Substitutions in a minibinder against a TIGR01244 family protein

The target was a TIGR01244 family protein from Alteromonadaceae.

Target sequence: MPVNTITAEFSVSGPLDQNAINNLAAKGATLLINVRPDNECAGQTNDTALAAMAEKAGLTYAFIPVTSGDYPDDKIAAFASVLASCDGAVHGLCRTGTRAAHLWALAKCKAGVNKVWLQQQLVQAGIDVAPLLANCEPLNNKKAAA

Starting binder: MSDEEVLRLVKRLKVLGKEIEREAKRHGKHVRVEFDPYINSDGNLRFLVVIKLYRELKGKGRYRLIQIFVPPATLDAFRKMREVLARILRQ

Structure prediction before any mutation:
């Protein structure tokens, strides 16, 4: 699957083999986030195998599985947490990359990033997040972080 | 669950987290269990349970973080944390 660059720091794709993951690391990625639940398709490279591939390439690895269109607050928070912990480029994967892009947009929106800007970044990859972000409110408009 | 109930539950989960770190260490694994607060869409305090497994980087003698997330602090969190430990010990 081709890699879709969203920003200088974030890209998405469908499934990757070891060579593709090595290439991400060579280009400056430091974190791989797998948001694809195990066993969605026959022959899928599941969580444990992806973790081993990421480790071999020297990437930090996080597993945050979500079903398409279903992004609970804890998954958004987990995605935000791994983004905050990373000092390099981040790559998210699922079946097509769309769920990873959705979680990225939701996490950034909750952190206060402008929704129009987020849509502009994602439209270049063919991903429309305007409906997804319609009801998203930044956390600093509700309560201080605990 | 109220914020106060969540904080009490996390206090108990922290005990399990320390047990996980100690058991992992007995098997040669460097594990940290952390509790990350967040505010959900309803405005309620919740916690992520973050289990971090540190691994040696490819021949460099340094550790690389592998992050494993467990669902928010609920009764299911105890079971999930034990499952993560079992998974770590099989590696």
């Amino acid at each position: 699957m081709p890699v879709n660059t969203i920003t200088a720091e974030f890209s998405v794709s469908g499934p990757l083999d070891q060579n593709a993951i090595n290439n991400l690391a060579a280009k400056g990625a430091t974190l791989l986030i797998n948001v694809r639940p195990d066993n969605e398709c026959a022959g899928q490279t599941n969580d444990t195998a992806l973790a081993a591939m990421a480790e071999k390439a020297g990437l930090t690895y996080a597993f945050i599985p979500v079903t398409s269109g279903d992004y609970p607050d804890d998954k958004i928070a987990a995605f935000a947490s791994v983004l905050a912990s990373c000092d390099g480029a981040v790559h998210g994967l699922c079946r097509t990359g769309t769920r990873a892009a959705h979680l990225w947009a939701l996490a950034k929106c909750k952190a206060g990033v402008n929704k129009v800007w987020l849509q502009q970044q994602l439209v270049q990859a063919g991903i429309d997040v305007a409906p997804l972000l319609a009801n998203c409110e930044p956390l600093n408009n509700k309560k201080a972080a605990a | 669950m109220s914020d106060e109930e969540v904080l009490r539950l996390v206090k108990r989960l922290k005990v399990l987290g320390k047990e996980i770190e100690r058991e992992a260490k007995r098997h040669g694994k460097h594990v940290r269990v952390e509790f990350d607060p967040y505010i959900n869409s309803d405005g309620n305090l919740r916690f992520l349970v973050v289990i971090k497994l540190y691994r040696e980087l490819k021949g460099k003698g340094r550790y690389r973080l592998i992050q494993i997330f467990v669902p928010p602090a609920t009764l299911d969190a105890f079971r999930k944390m034990r499952e993560v430990l079992a998974r770590i010990l099989r590696q």

All structures and binding outcomes here were computed, and none was measured experimentally.

The first design changed binder Pro37 to Gln and Leu48 to Ala. Pro37 had grazed target Ala146, while Leu48, on the binder's second strand, rested against target Ala77 and Ala78. The variant was predicted to lose much affinity. No reliable pose emerged, possibly because alanine left that nonpolar patch uncovered.

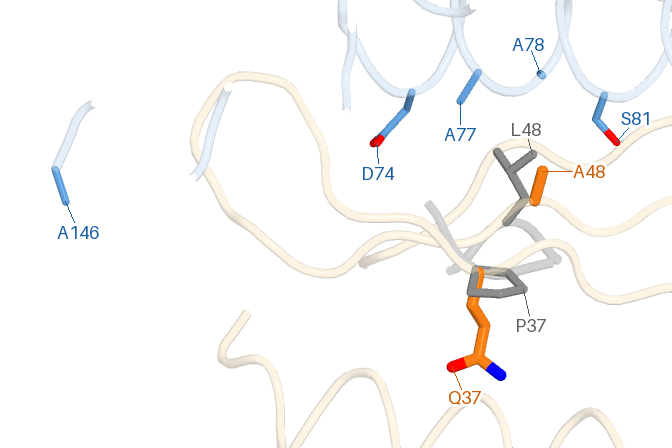
Leu48 to Ala and Pro37 to Gln near target Ala77, Ala78 and Ala146, with old side chains gray, new ones orange and target residues blue. In every panel, a dashed line is a polar contact in that particular model; the discussion ignores those that don't recur across predictions.

The second design changed Asn40 to Glu and Gln67 to Arg. Asn40 had lain against target Asp73, and Gln67 had brushed target Tyr61. Predicted binding was far looser than for the baseline, still the starting binder. The binder could not be placed confidently; repulsion between glutamate and target Asp73 may have contributed.

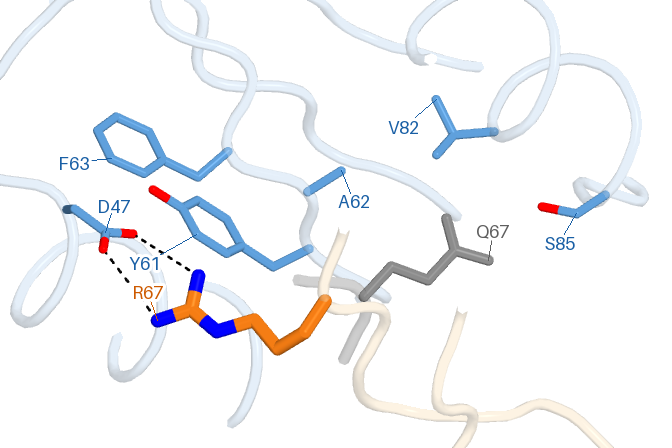
Gln67 to Arg near target Tyr61, Ala62 and Phe63.

Next came Leu7 to Arg, Asn40 to Thr and Phe47 to Tyr. Only Asn40, on the first strand, had a steady partner, target Asp73. With these substitutions, predicted affinity rose sharply, and the design became the baseline. Arg7 grazed target Ala146, Thr40 grazed target Asp73, and Tyr47 made no lasting contact, which did not explain the gain.

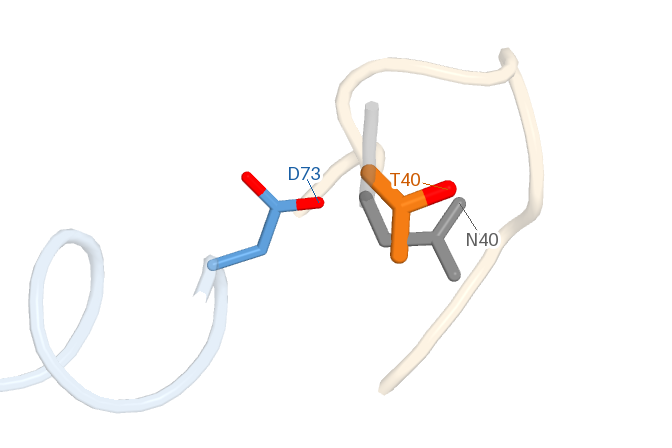
Asn40 to Thr beside target Asp73.

Leu48 to Lys and Arg64 to Val replaced the cover over target Ala77 and Ala78 and a light touch on target Tyr61. Computed affinity seemed far lower than the baseline's. There was no dependable pose, and a charged lysine probably suited the alanine methyl groups poorly.

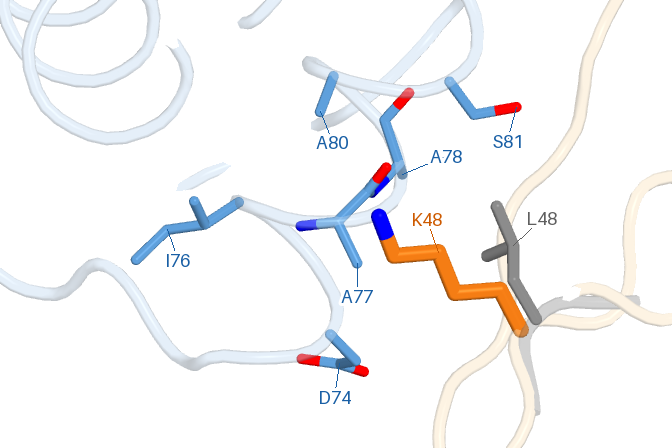
Leu48 to Lys, overlaid on the earlier pose, near target Ala77 and Ala78.

Another design combined Ile66 to Val, Ile68 to Met and Arg87 to Tyr. Ile66 had no steady partner, Ile68 met target Ala78, and Arg87 brushed target Asp47. The variant was predicted to perform worse than the baseline. Neither Val66 nor Met68 held the target, and Tyr87 grazed target Thr48. Losing the branched isoleucine's packing may have outweighed gains elsewhere, including a salt bridge from binder Arg64 to target Asp47.

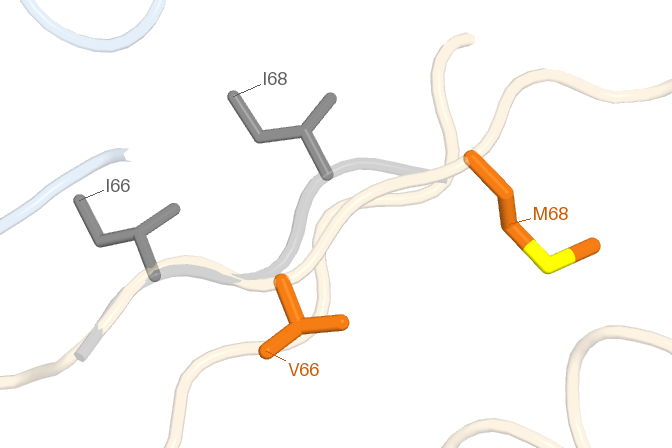
Ile68 to Met and Ile66 to Val, with the old binder overlaid on the new pose.

Leu48 to Met, over the target's alanine pair, came with Tyr63 to Ser, which had no stable contact. The modeled complex suggested much looser binding. Met48 kept target Ala78 but lost Ala77, so a flexible, unbranched chain may have fitted less well.

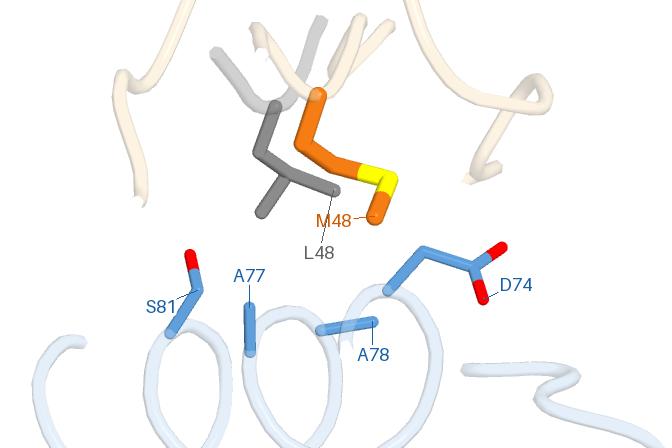
Leu48 to Met near target Ala77 and Ala78.

The next design made Leu16 to Phe, Thr40 to Asn and Leu65 to Tyr. Leu16 had no steady contact, while Thr40 and Leu65 skimmed target Asp73 and Tyr61, respectively. The variant was expected to lose affinity. Yet Asn40 packed against target Asp73, and Tyr65 met target Leu31, Thr60, Ala62 and Val82, with hydrogen bonds to Ser85 and the Tyr61 backbone. These richer contacts left the loss unexplained.

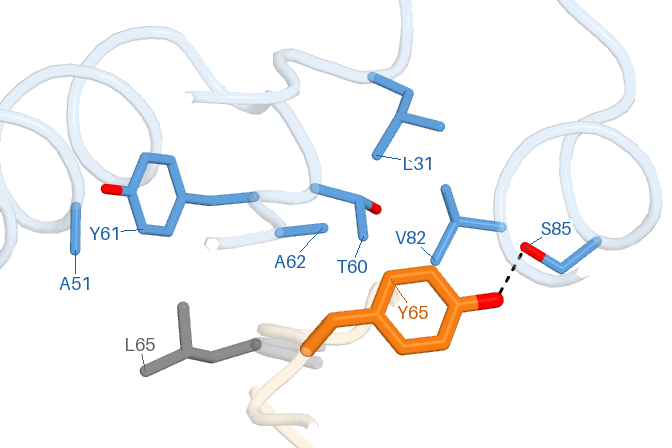
Leu65 to Tyr among target Leu31, Thr60, Val82 and Ser85.

Tyr38 to Asn, Leu57 to Ile and Leu65 to Met followed. Tyr38 had covered target Asp73, Asp74 and Ala77, loop residue Leu57 met target Glu55 and Gly58, and Leu65 grazed target Tyr61. Binding was computed to be far looser. No trustworthy pose was found, and removing the broad aromatic ring was one plausible cause.

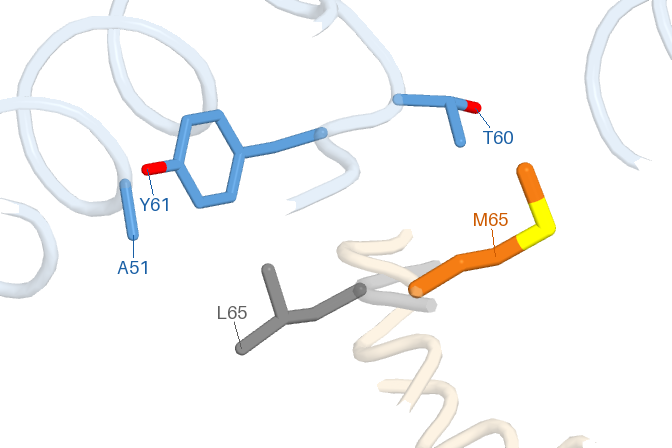
Leu65 to Met, overlaid on the earlier pose, near target Thr60 and Tyr61.

Leu48 to Ala was then paired with Arg64 to Tyr, at positions touching the target's alanine pair and, faintly, its Tyr61. Predicted affinity fell steeply. The binder sat differently, with Ala48 grazing target Glu55 and Tyr64 making a backbone hydrogen bond to target Lys75. Leucine may have anchored the original placement.

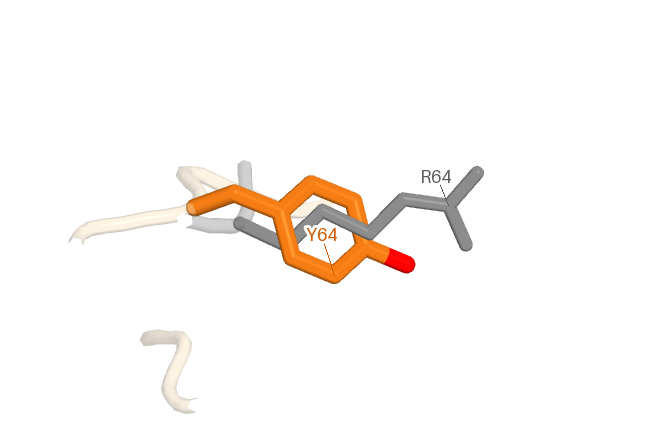
Arg64 to Tyr, with the old binder overlaid on the new pose.

Thr40 to Arg and Leu48 to Val altered a light contact with target Asp73 and the packing against target Ala77 and Ala78. Modeled affinity appeared far lower than the baseline's. The pose was unresolved; valine, though nonpolar, was perhaps too short.

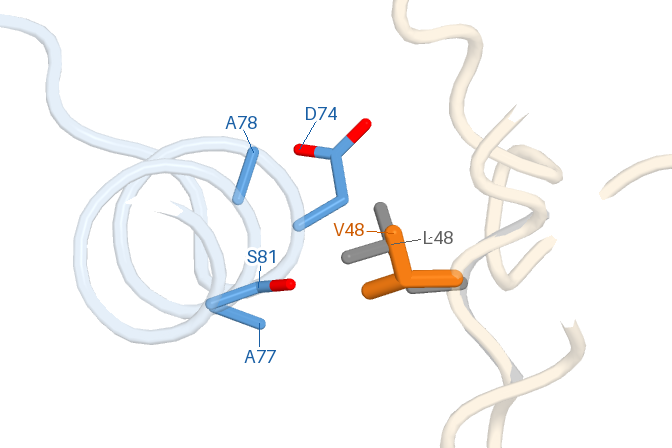
Leu48 to Val, overlaid on the earlier pose, near target Ala77 and Ala78.

Ile39 to Ser accompanied Leu48 to Met. Ile39 had leaned on target Lys143 and Ala144, and Leu48 on the target's alanine pair. The variant performed far worse in prediction. Ser39 kept only glancing contacts, while Met48 reached target Ala77, Ala78 and Ser81. Lost isoleucine packing, methionine's different shape or both could have been responsible.

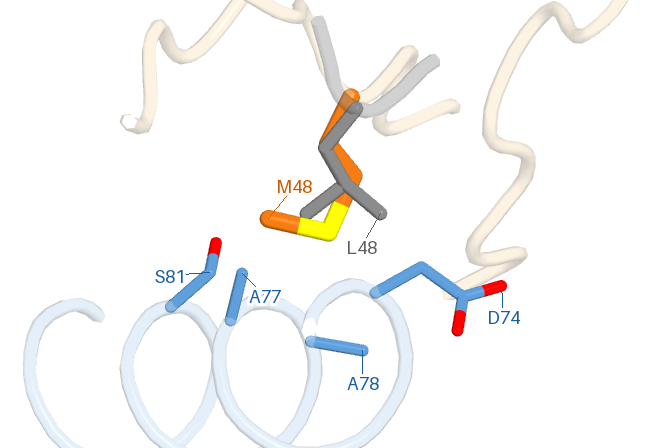
Leu48 to Met near target Ala77, Ala78 and Ser81.

Arg46 to Gly and Pro71 to Met changed second- and third-strand residues without steady target contacts. The modeled complex suggested much tighter binding, and this design became the baseline. Neither new residue engaged the target, but the pose shifted. Binder Arg64 replaced Leu57 against target Gly58, binder Leu65 gained a backbone hydrogen bond to target Thr60, and binder Ile66 met target Glu55. The benefit was probably indirect, through a better-seated third strand.

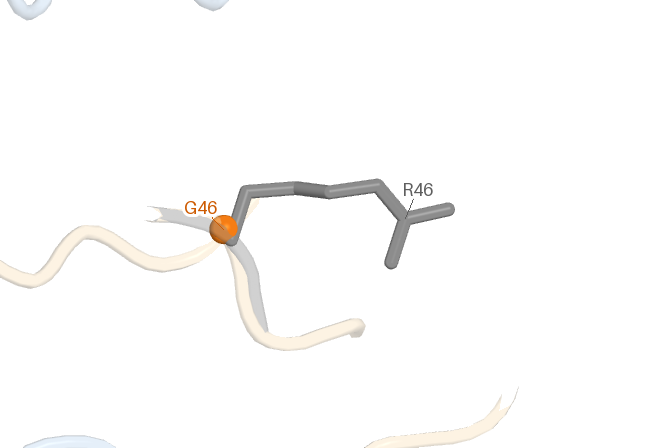
Arg46 to Gly, with no target residue close enough to draw.

On this baseline came Arg7 to Ile, Gln67 to Val and Val70 to Phe. Arg7 had grazed target Ala146, Gln67 lay against target Tyr61, and Val70 against target Ile64 and Ala78. The variant was predicted to lose affinity. Phe70 additionally reached target Ser81 and Val82, but the other two positions lost some or all contact, binder Ile68 left target Val82, and binder Gly43 lost its hydrogen bond to target Lys143. The ring may have crowded its neighbors.

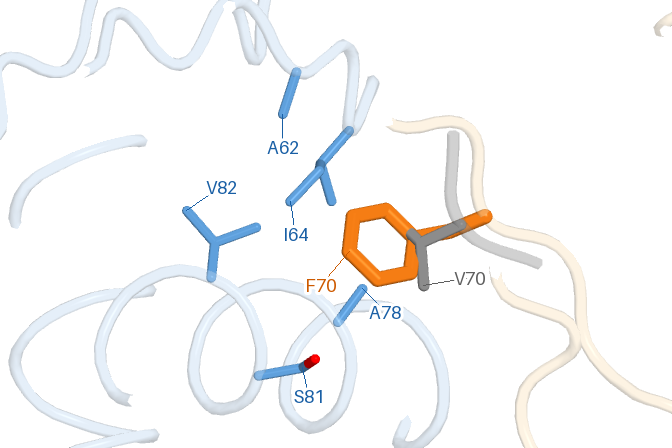
Val70 to Phe among target Ile64, Ala78, Ser81 and Val82.

Asp3 to Ala was combined with Ser41 to Lys. Asp3 had brushed target Lys143, and loop residue Ser41 hydrogen-bonded to target Asp73 through backbone and side chain. Predicted binding was on par with the baseline, which was retained. Lys41 kept the backbone bond and lay against target Asp73, while several contacts with target Lys143 vanished, suggesting that these and the serine hydroxyl were dispensable.

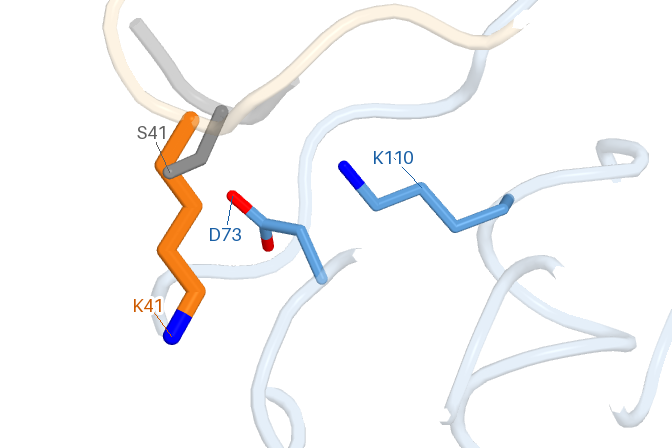
Ser41 to Lys near target Asp73 and Lys110.

Leu65 to Phe and Arg87 to Ile changed a strand residue bonded to target Thr60 and a helix residue salt-bridged to target Asp47. Computed affinity stayed about where it was, and the baseline stood. Phe65 kept its backbone bond and added target Ser85 and Cys86, while Ile87 lost contact. The effects may have canceled, or both been small.

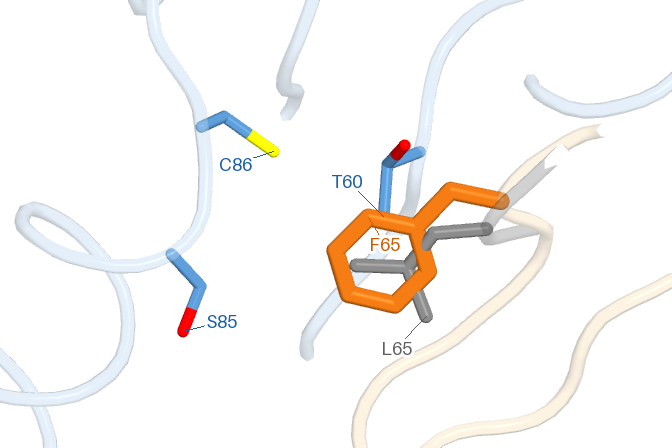
Leu65 to Phe near target Thr60, Ser85 and Cys86.

Ile39 to Ala, Ser41 to Thr and Gln67 to Val altered the partners of target Lys143 and Ala144, Asp73, and Tyr61, respectively. Predicted affinity seemed unchanged, and none was carried forward. Ala39 and Val67 made only faint contacts, but Thr41 kept its bonds to target Asp73 and added one to target Lys110, perhaps compensating.

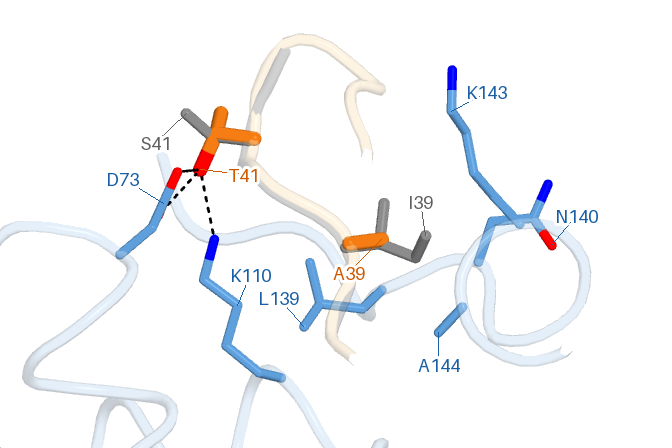
Ile39 to Ala and Ser41 to Thr near target Asp73, Lys110 and Ala144.

Arg7 to Leu, Thr40 to Arg and Gln67 to Lys replaced residues that grazed target Ala146 and rested on target Asp73 and Tyr61, respectively. The variant was modeled to perform on par with the baseline, which remained. Leu7 lost contact and Arg40 only skimmed target Asp73. Lys67 still lay against target Tyr61, its methylene groups probably standing in for glutamine's.

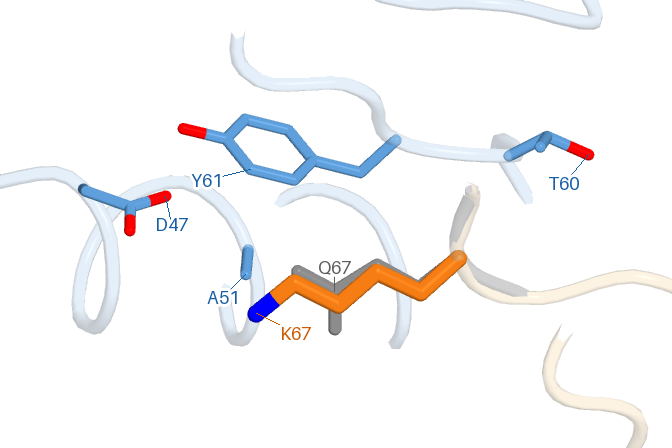
Gln67 to Lys near target Thr60 and Tyr61.

Gly17 to Ala, Ser41 to Asp and Lys80 to Glu changed two helix positions without steady contacts and the serine bonded to target Asp73. The modeled complex suggested essentially unchanged binding. Asp41 kept the backbone bond, and its salt bridge to target Lys110 may have offset the like charge of target Asp73 and lost contacts with target Lys143 and Ala144.

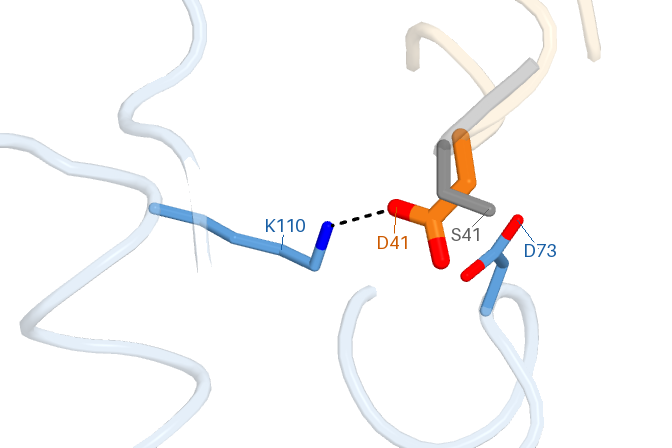
Ser41 to Asp near target Asp73 and Lys110.

The best design carried Leu7 to Arg, Asn40 to Thr, Arg46 to Gly, Phe47 to Tyr and Pro71 to Met. Its interface was confidently modeled, and its predicted binding far exceeded the starting binder's.

Final binder: MSDEEVRRLVKRLKVLGKEIEREAKRHGKHVRVEFDPYITSDGNLGYLVVIKLYRELKGKGRYRLIQIFVMPATLDAFRKMREVLARILRQ

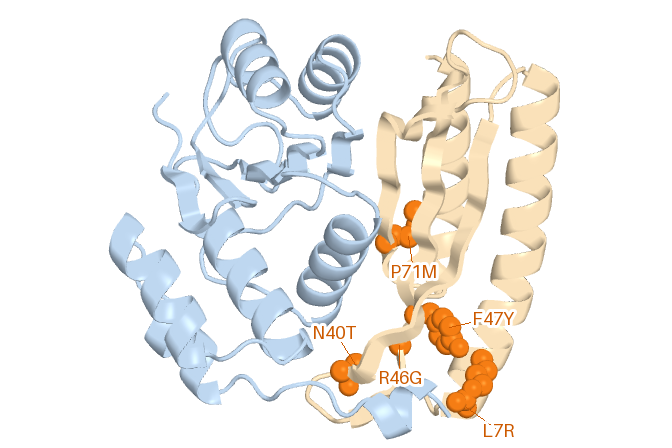
The final complex, with the target pale blue, the binder pale orange and substituted side chains as orange spheres.

The predictions favored leucine at binder position 48, over target Ala77 and Ala78. Every design replacing it fared far worse, although each carried another substitution. With less evidence, they favored aromatic Tyr38 against the same target helix, and branched, nonpolar Ile68 and Val70 on a third strand whose backbone paired with target Tyr61. Gly46 with Met71, and Arg7 with Thr40 and Tyr47, were favored as groups despite little direct contact.

Binder position 41 accepted varied polar or charged side chains while its backbone bond to target Asp73 persisted, and contacts with target Asp47 and Lys143 appeared optional. The predictions discouraged replacing Leu48 and, more tentatively, shrinking Tyr38, enlarging Val70 or placing glutamate at position 40.